# Editing a minibinder against a Mycolicibacter DUF3168 protein

The target was a DUF3168 domain-containing protein from Mycolicibacter. Its binding site combined a helix face, strand residues and several loops, with hydrophobic side chains lying among charged and polar ones.

Target sequence: MSVIGSAVDPLLATKVYLDAQLAERDKGIHIGVSAPEGKPDRYILLTYGGNIFDKSHPNRFTTEHLVDVIVYDKDAVQVGLTTHLILALMLSVANTPVDTIQGRTHLLAGRPDFGPVDYPDPDVPLFGRRMGVRLLMSNSIL

The starting binder, a helical miniprotein of 66 residues: SNPPLEPIAEILRNYDPSIPVLKELLDIVRDIKKRKDLSPEDKSKADALDFTLILYIKRKEEEENQ

The predicted pose of the binder on its target:
Amino acid sequence: MSVIGSAVDPLLATKVYLDAQLAERDKGIHIGVSAPEGKPDRYILLTYGGNIFDKSHPNRFTTEHLVDVIVYDKDAVQVGLTTHLILALMLSVANTPVDTIQGRTHLLAGRPDFGPVDYPDPDVPLFGRRMGVRLLMSNSIL
Amino acid sequence: SNPPLEPIAEILRNYDPSIPVLKELLDIVRDIKKRKDLSPEDKSKADALDFTLILYIKRKEEEENQ
């Protein structure tokens, strides 16, 4: 159950948005909070970067969040292309509605926080890149 | 037969299930995802439930380790 007057989880909102945007562009790519099972060739991880509340906005349901995106791919060129596509999609939000099982929210704006930077992991035999996006959200009541 | 995805979503919206219950629900969702004739709608819903269940399990595990 969400907190009264509170947000849809920013990682869930991001997942739902990116799944919808990638349905025609990169069908079936795994976007999760953990790696898929088996020996995946490519996937995207979402993790929290922290919370920033934008107190300059008068409505009390507007919140700002740092969302980190990690892209892994066996192909070094593809990891870069996918990373830039995801960044472009997240920076393109403009009052974009997202419907989740936690309720409806709007992705109001996206701005770069950091990266993309190389993000190798000795336990992941794939090329990796990591970036942060500053995501402004508002909740709506369904 | 219709997969029971909406009852699982209702549990997550209306109750605060324990970690063992969340893990049982995740197993059910993953079994549903193995069905080869899922509609695109049901596949998308099952994938979203999988994501949400993992997120809730991770959050509860962090709270218990506080």

Every structure here was predicted, and every binding outcome was computed from those models, not measured. Each variant was made from and compared with the baseline, the best design up to that point. Edits always refer to the binder, and target residues are labelled as such.

## 1. F51I

F51, on binder helix 3, sat against target L11, L12, K15, I31, G32, V33 and L46. Checked in silico, F51I looked like a downgrade and was dropped.

The variant could not be placed reliably on the target. Isoleucine is hydrophobic too, but its smaller, branched shape probably could not fill the space the ring had occupied.

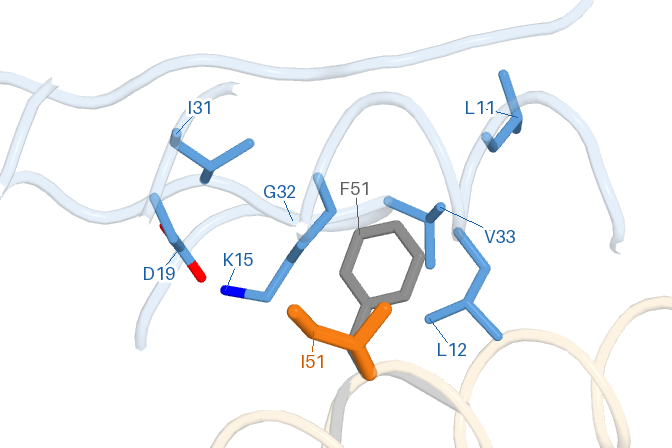
F51I laid onto the baseline pose, with the old side chain gray, the new one orange and target residues, including L11, L12 and V33, blue. Dashes in these pictures mark polar contacts in a single prediction; the description keeps to bonds found in a majority of the models.

## 2. L12D

Binder L12, on helix 1, only grazed target I101. With L12D in place, predicted binding fell, so leucine stayed.

No dependable binding pose emerged. So faint a contact hardly explains the loss, though a charge here may have disturbed the binder's own packing.

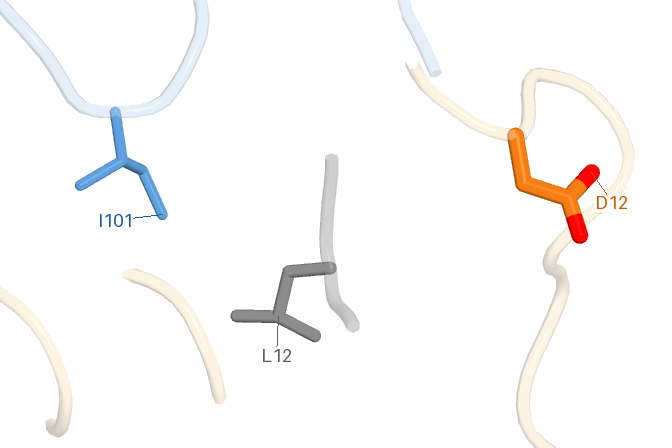
L12D overlaid on the baseline pose, with target I101.

## 3. A48L

A48, on helix 3, had no lasting contact with the target. Following A48L, the binder was predicted to bind more tightly, and this variant became the baseline.

Leucine reached target V16 and I101, while binder Y56 gained packing against target Q102. The longer side chain probably covered hydrophobic surface that alanine had left exposed.

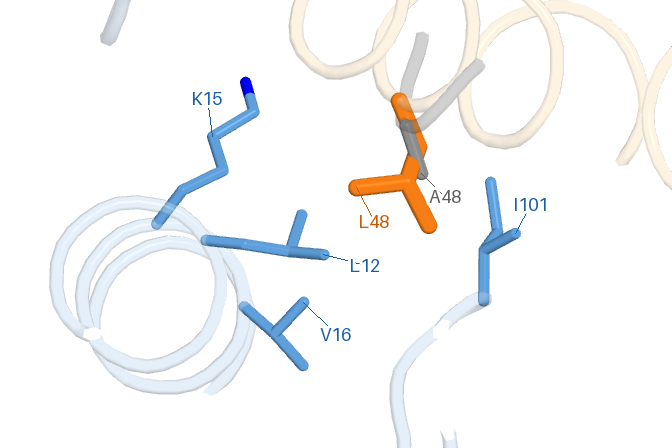
A48L with target L12, K15, V16 and I101.

## 4. F51L and K58F

F51 occupied the pocket around target L11 and L46, and K58, further along helix 3, leaned on target V33. When both edits were applied, modelled binding went down sharply. Neither was kept.

The complex was too uncertain to show new contacts. Losing the ring at 51 was a plausible cause, as in variant 1, but K58F may have contributed.

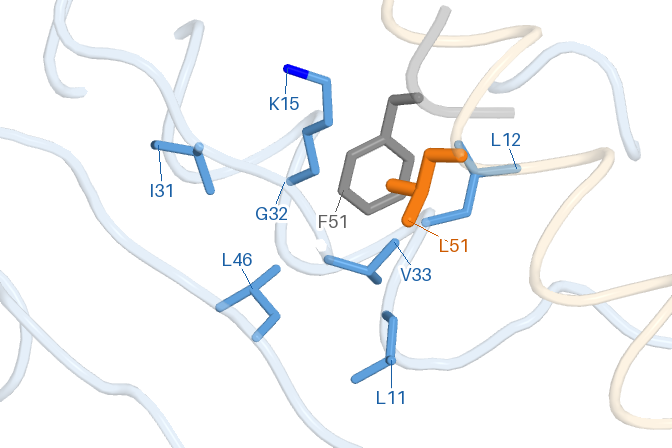
F51L among target L11, L12, K15, V33 and L46.

## 5. R13K and L55Y

R13, on helix 1, rested on target I101, and L55, on helix 3, on target D9 and L11. Tested computationally, the pair looked like a major downgrade, and the baseline stood.

Y55 kept leucine's partners, reached target V33 and hydrogen-bonded to target D9. However, K13 only brushed target I101, and binder Y56 lost its packing on target Q102. The added contacts may not have repaid the cost of fitting a bulky ring, though neither edit was isolated.

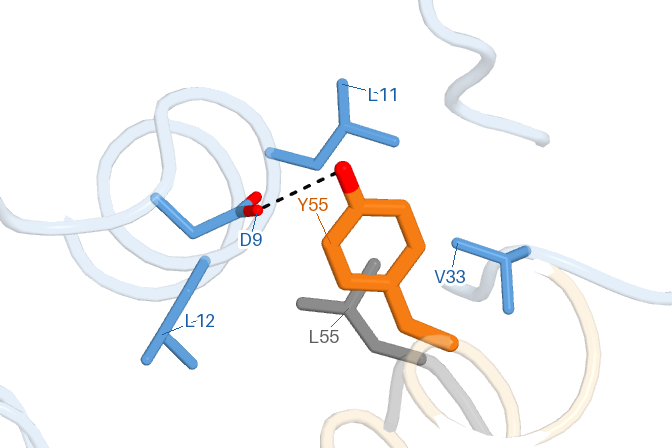
L55Y with target D9, L11, L12 and V33.

## 6. P4I and L55M

P4 lay in a loop with no regular target partner, while L55 touched target D9 and L11. With P4I and L55M in place, predicted binding stayed about level, so the baseline was unchanged.

Position 4 remained unengaged, and M55 traded target L11 for V33. Binder R13 and K58 gained hydrogen bonds to the target backbone, while Y56 lost packing on target Q102. Flexible methionine seemed a tolerable substitute for the similarly sized leucine.

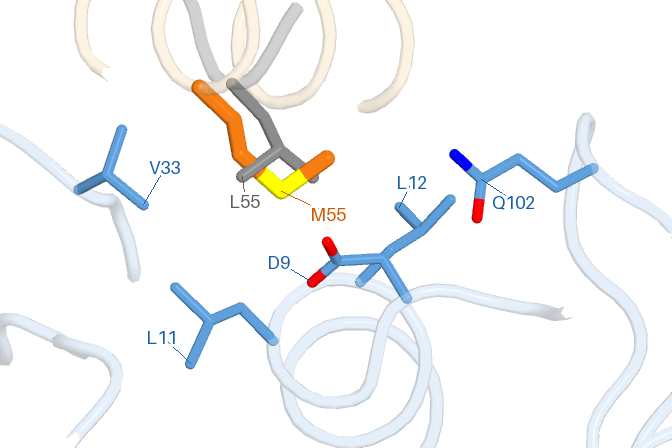
L55M with target D9, L11, V33 and Q102.

## 7. E10D and I54D

E10, on helix 1, made no consistent target contact, and I54, on helix 3, lay against target V33. Following E10D and I54D, tighter binding was predicted, and both entered the baseline.

D54 still touched target V33 and added a hydrogen bond to target S34, as did binder K58. D10 remained unengaged. These polar contacts suggested D54 as the source of the gain, although it was not tried alone.

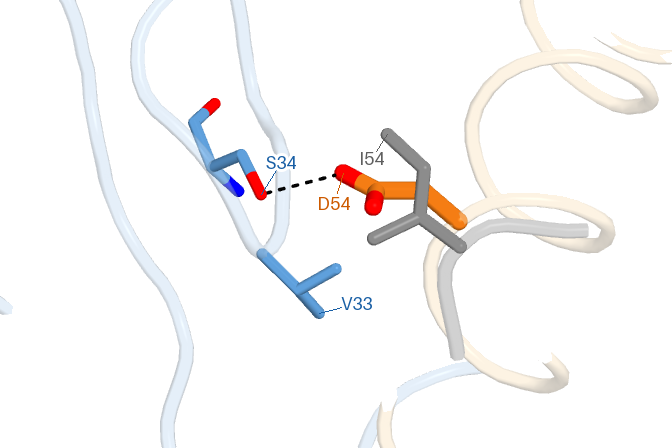
I54D beside target V33 and S34.

## 8. L12I, R30Y and D54G

Binder L12 skimmed target I101, R30 on helix 2 formed a salt bridge with target E37, and D54 engaged target V33 and S34. When these edits were applied, computed binding went down steeply, and they were discarded.

I12 remained marginal, Y30 lost the salt bridge, and G54 scarcely reached target V33. The hydrogen bonds to target S34 vanished, and binder L48 and L49 left target I101. These losses probably added up, and glycine may also have loosened the helix.

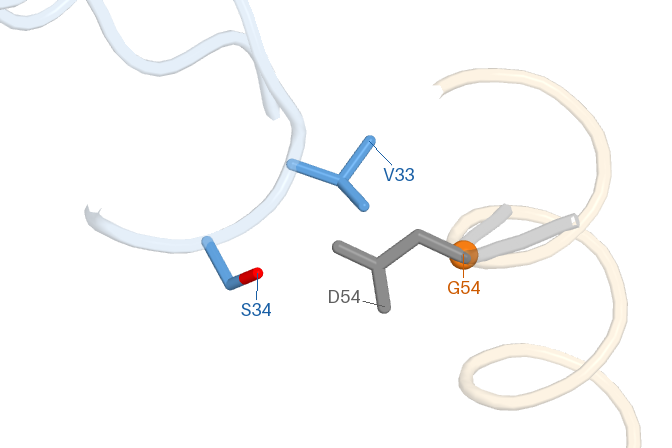
D54G beside target V33 and S34.

## 9. F51E

The F51 ring lay between the target helix and the loop carrying target I31 to V33. Checked in silico, F51E looked like a severe downgrade and was rejected.

No convincing pose was found. Burying a carboxylate among hydrophobic residues is costly, and nearby target K15 apparently could not compensate.

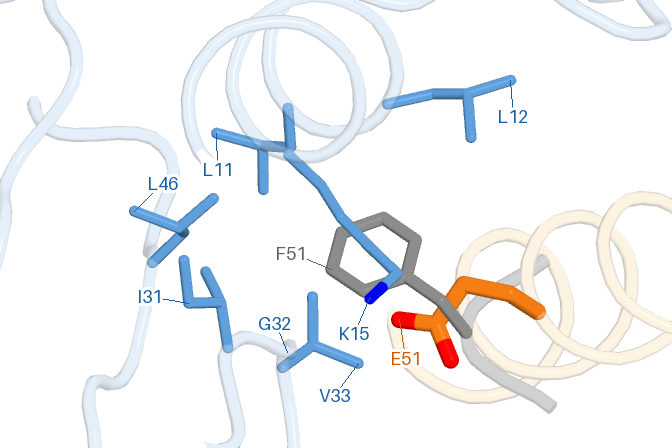
F51E among target L11, L12, K15, I31, V33 and L46.

## 10. L55A and R59K

L55 contacted target D9 and L11, and R59, a helical turn later, formed a salt bridge with that same aspartate. With both edits in place, predicted binding fell heavily, so neither was retained.

A55 touched only target V33, and K59 lost the salt bridge. Binder L12 gained backbone hydrogen bonds with target V3 and I4, but contacts from L48 to target I101 and Y56 to target Q102 were lost. Shortening both side chains probably unseated this part of helix 3.

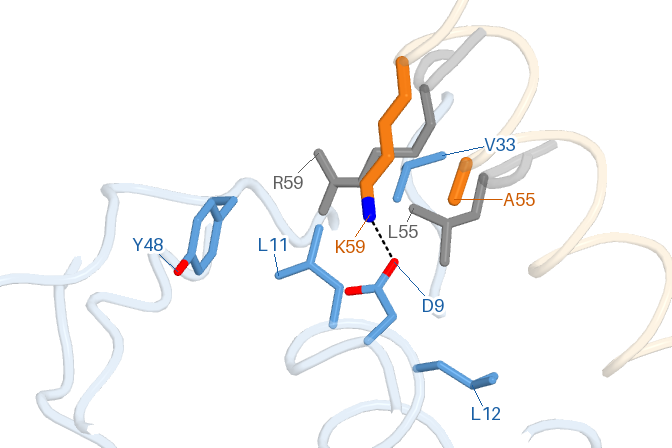
L55A and R59K with target D9, L11, V33 and Y48.

## 11. L48D

Binder L48 covered target V16 and I101. Following L48D, the binder was expected to bind far less tightly, and leucine was kept.

D48 formed a salt bridge with target K15 but also approached the negative target D19. Binder L55 lost target L11, and K58 its bond to target S34. The new ion pair apparently could not offset repulsion and lost hydrophobic packing.

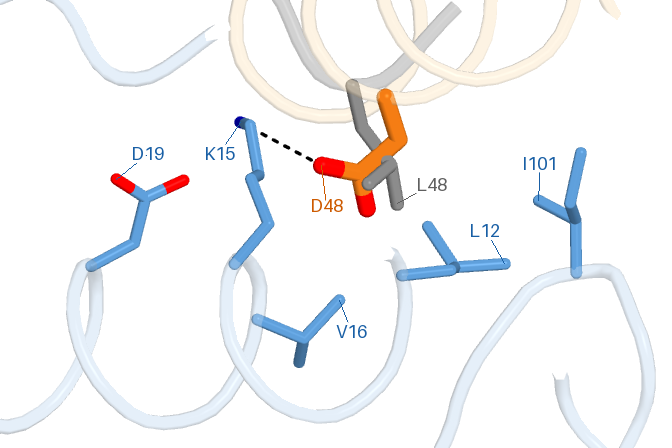
L48D with target K15, V16, D19 and I101.

## 12. D47W, F51Q and K58Q

On helix 3, D47 paired with target K15 close to target D19, F51 filled its pocket, and K58 met target V33 and S34. When all three edits were applied, modelled binding went down greatly. The baseline held.

The binder's placement became uncertain. Polar glutamine in the pocket was a likely cause, given the other replacements of F51, but the effects could not be separated.

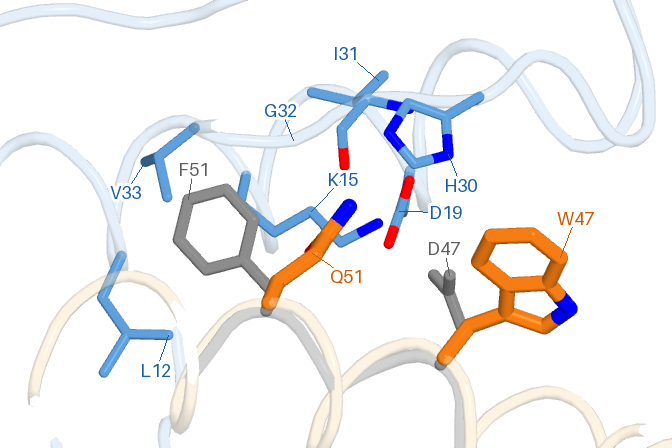
F51Q and D47W superimposed on the baseline pose, with target L12, K15, D19, H30 and V33.

## 13. S44K, L48I and D54V

S44, on helix 3, had no stable target partner. L48 touched target V16 and I101, and D54 target V33 and S34. Assessed in silico, the combination looked like a downgrade and was set aside.

K44 found no partner either, and I48 shifted onto target K15. V54 kept target V33, but the hydrogen bonds to target S34 disappeared. Leucine's shape and aspartate's polarity may both have been missed.

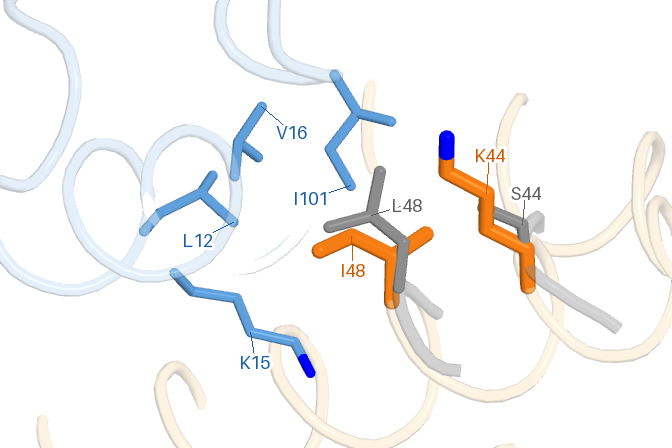
L48I and S44K with target L12, K15, V16 and I101.

## 14. R13K, D47Y and Y56S

R13 now lightly touched target I101, D47 paired with target K15, and Y56, on helix 3, hydrogen-bonded to target Q102. With these edits in place, predicted binding fell, and none was carried forward.

K13 behaved much like arginine, whereas Y47 and S56 held no persistent contacts. Losing the salt bridge and hydrogen bond was the likeliest explanation.

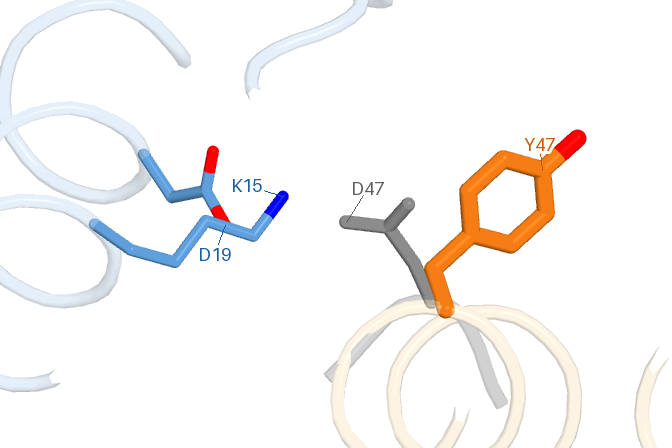
D47Y with target K15 and D19.

## 15. R13K, V21K and K58Q

R13 grazed target I101, V21 on helix 2 had no regular target contact, and K58 met target V33 and S34. Following these edits, the binder was predicted to bind more tightly, making this the new baseline.

Q58 preserved lysine's contacts and added a hydrogen bond to the backbone of target V33. Binder K13 and L12 settled onto target I101 as L48 and L49 left it, and K21 stayed unengaged. Glutamine's amide, both donor and acceptor, may have suited the target loop, but the gain belonged to the whole set.

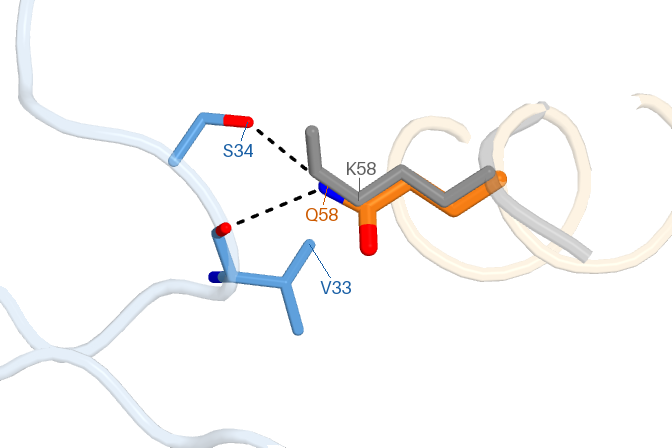
K58Q beside target V33 and S34.

## 16. L12Y, R30E and Y56H

Binder L12 rested on target I101, R30 paired with target E37, and Y56 both packed against and hydrogen-bonded to target Q102. When these edits were applied, computed binding went down, and the baseline remained.

Y12 kept its packing and gained a hydrogen bond to target Q102, but H56 lost contact and E30 faced target E37 with a like charge. Those costs probably outweighed the new bond.

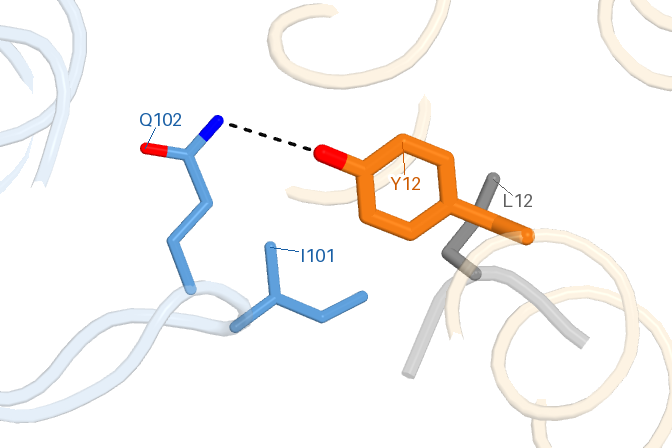
L12Y with target I101 and Q102.

## What the target wants from a binder

The best design was variant 15, carrying E10D, R13K, V21K, A48L, I54D and K58Q. Its interface was modelled with confidence, and its predicted binding was far better than the starting binder's.

Final sequence: SNPPLEPIADILKNYDPSIPKLKELLDIVRDIKKRKDLSPEDKSKADLLDFTLDLYIQRKEEEENQ

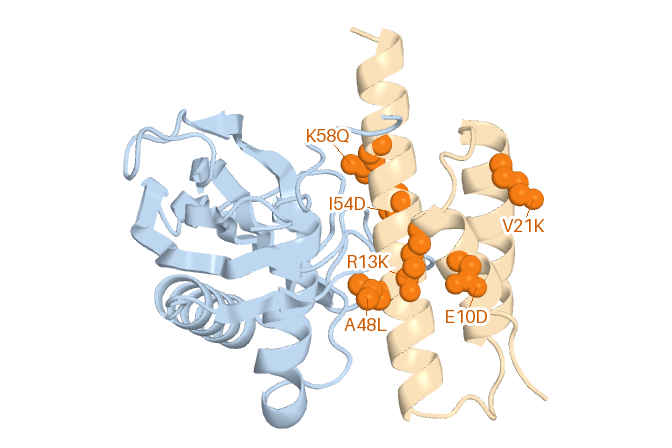
The final complex, with the target pale blue, the binder pale orange and side chains changed from the start as orange spheres.

The predictions favored an interface carried by binder helix 3, with phenylalanine at 51 in the hydrophobic pocket and leucine at 48 against target V16. Single edits supported both choices.

Evidence from combined edits was less direct. It favored a medium-sized hydrophobic residue at 55, hydrogen-bonding aspartate and glutamine at 54 and 58 beside target V33 and S34, and tyrosine at 56 for target Q102. Around these, the best model retained salt bridges from binder R30, D47 and R59 to target E37, K15 and D9, respectively, with binder L12, K13 and T52 against target I101.

The predictions disfavored replacing the ring at 51 and placing acidic residues at binder positions 12, 48 or 51. Variants that broke the salt bridges, or put a tiny or bulky residue at 55, also fared worse in the models, even when they gained contacts elsewhere.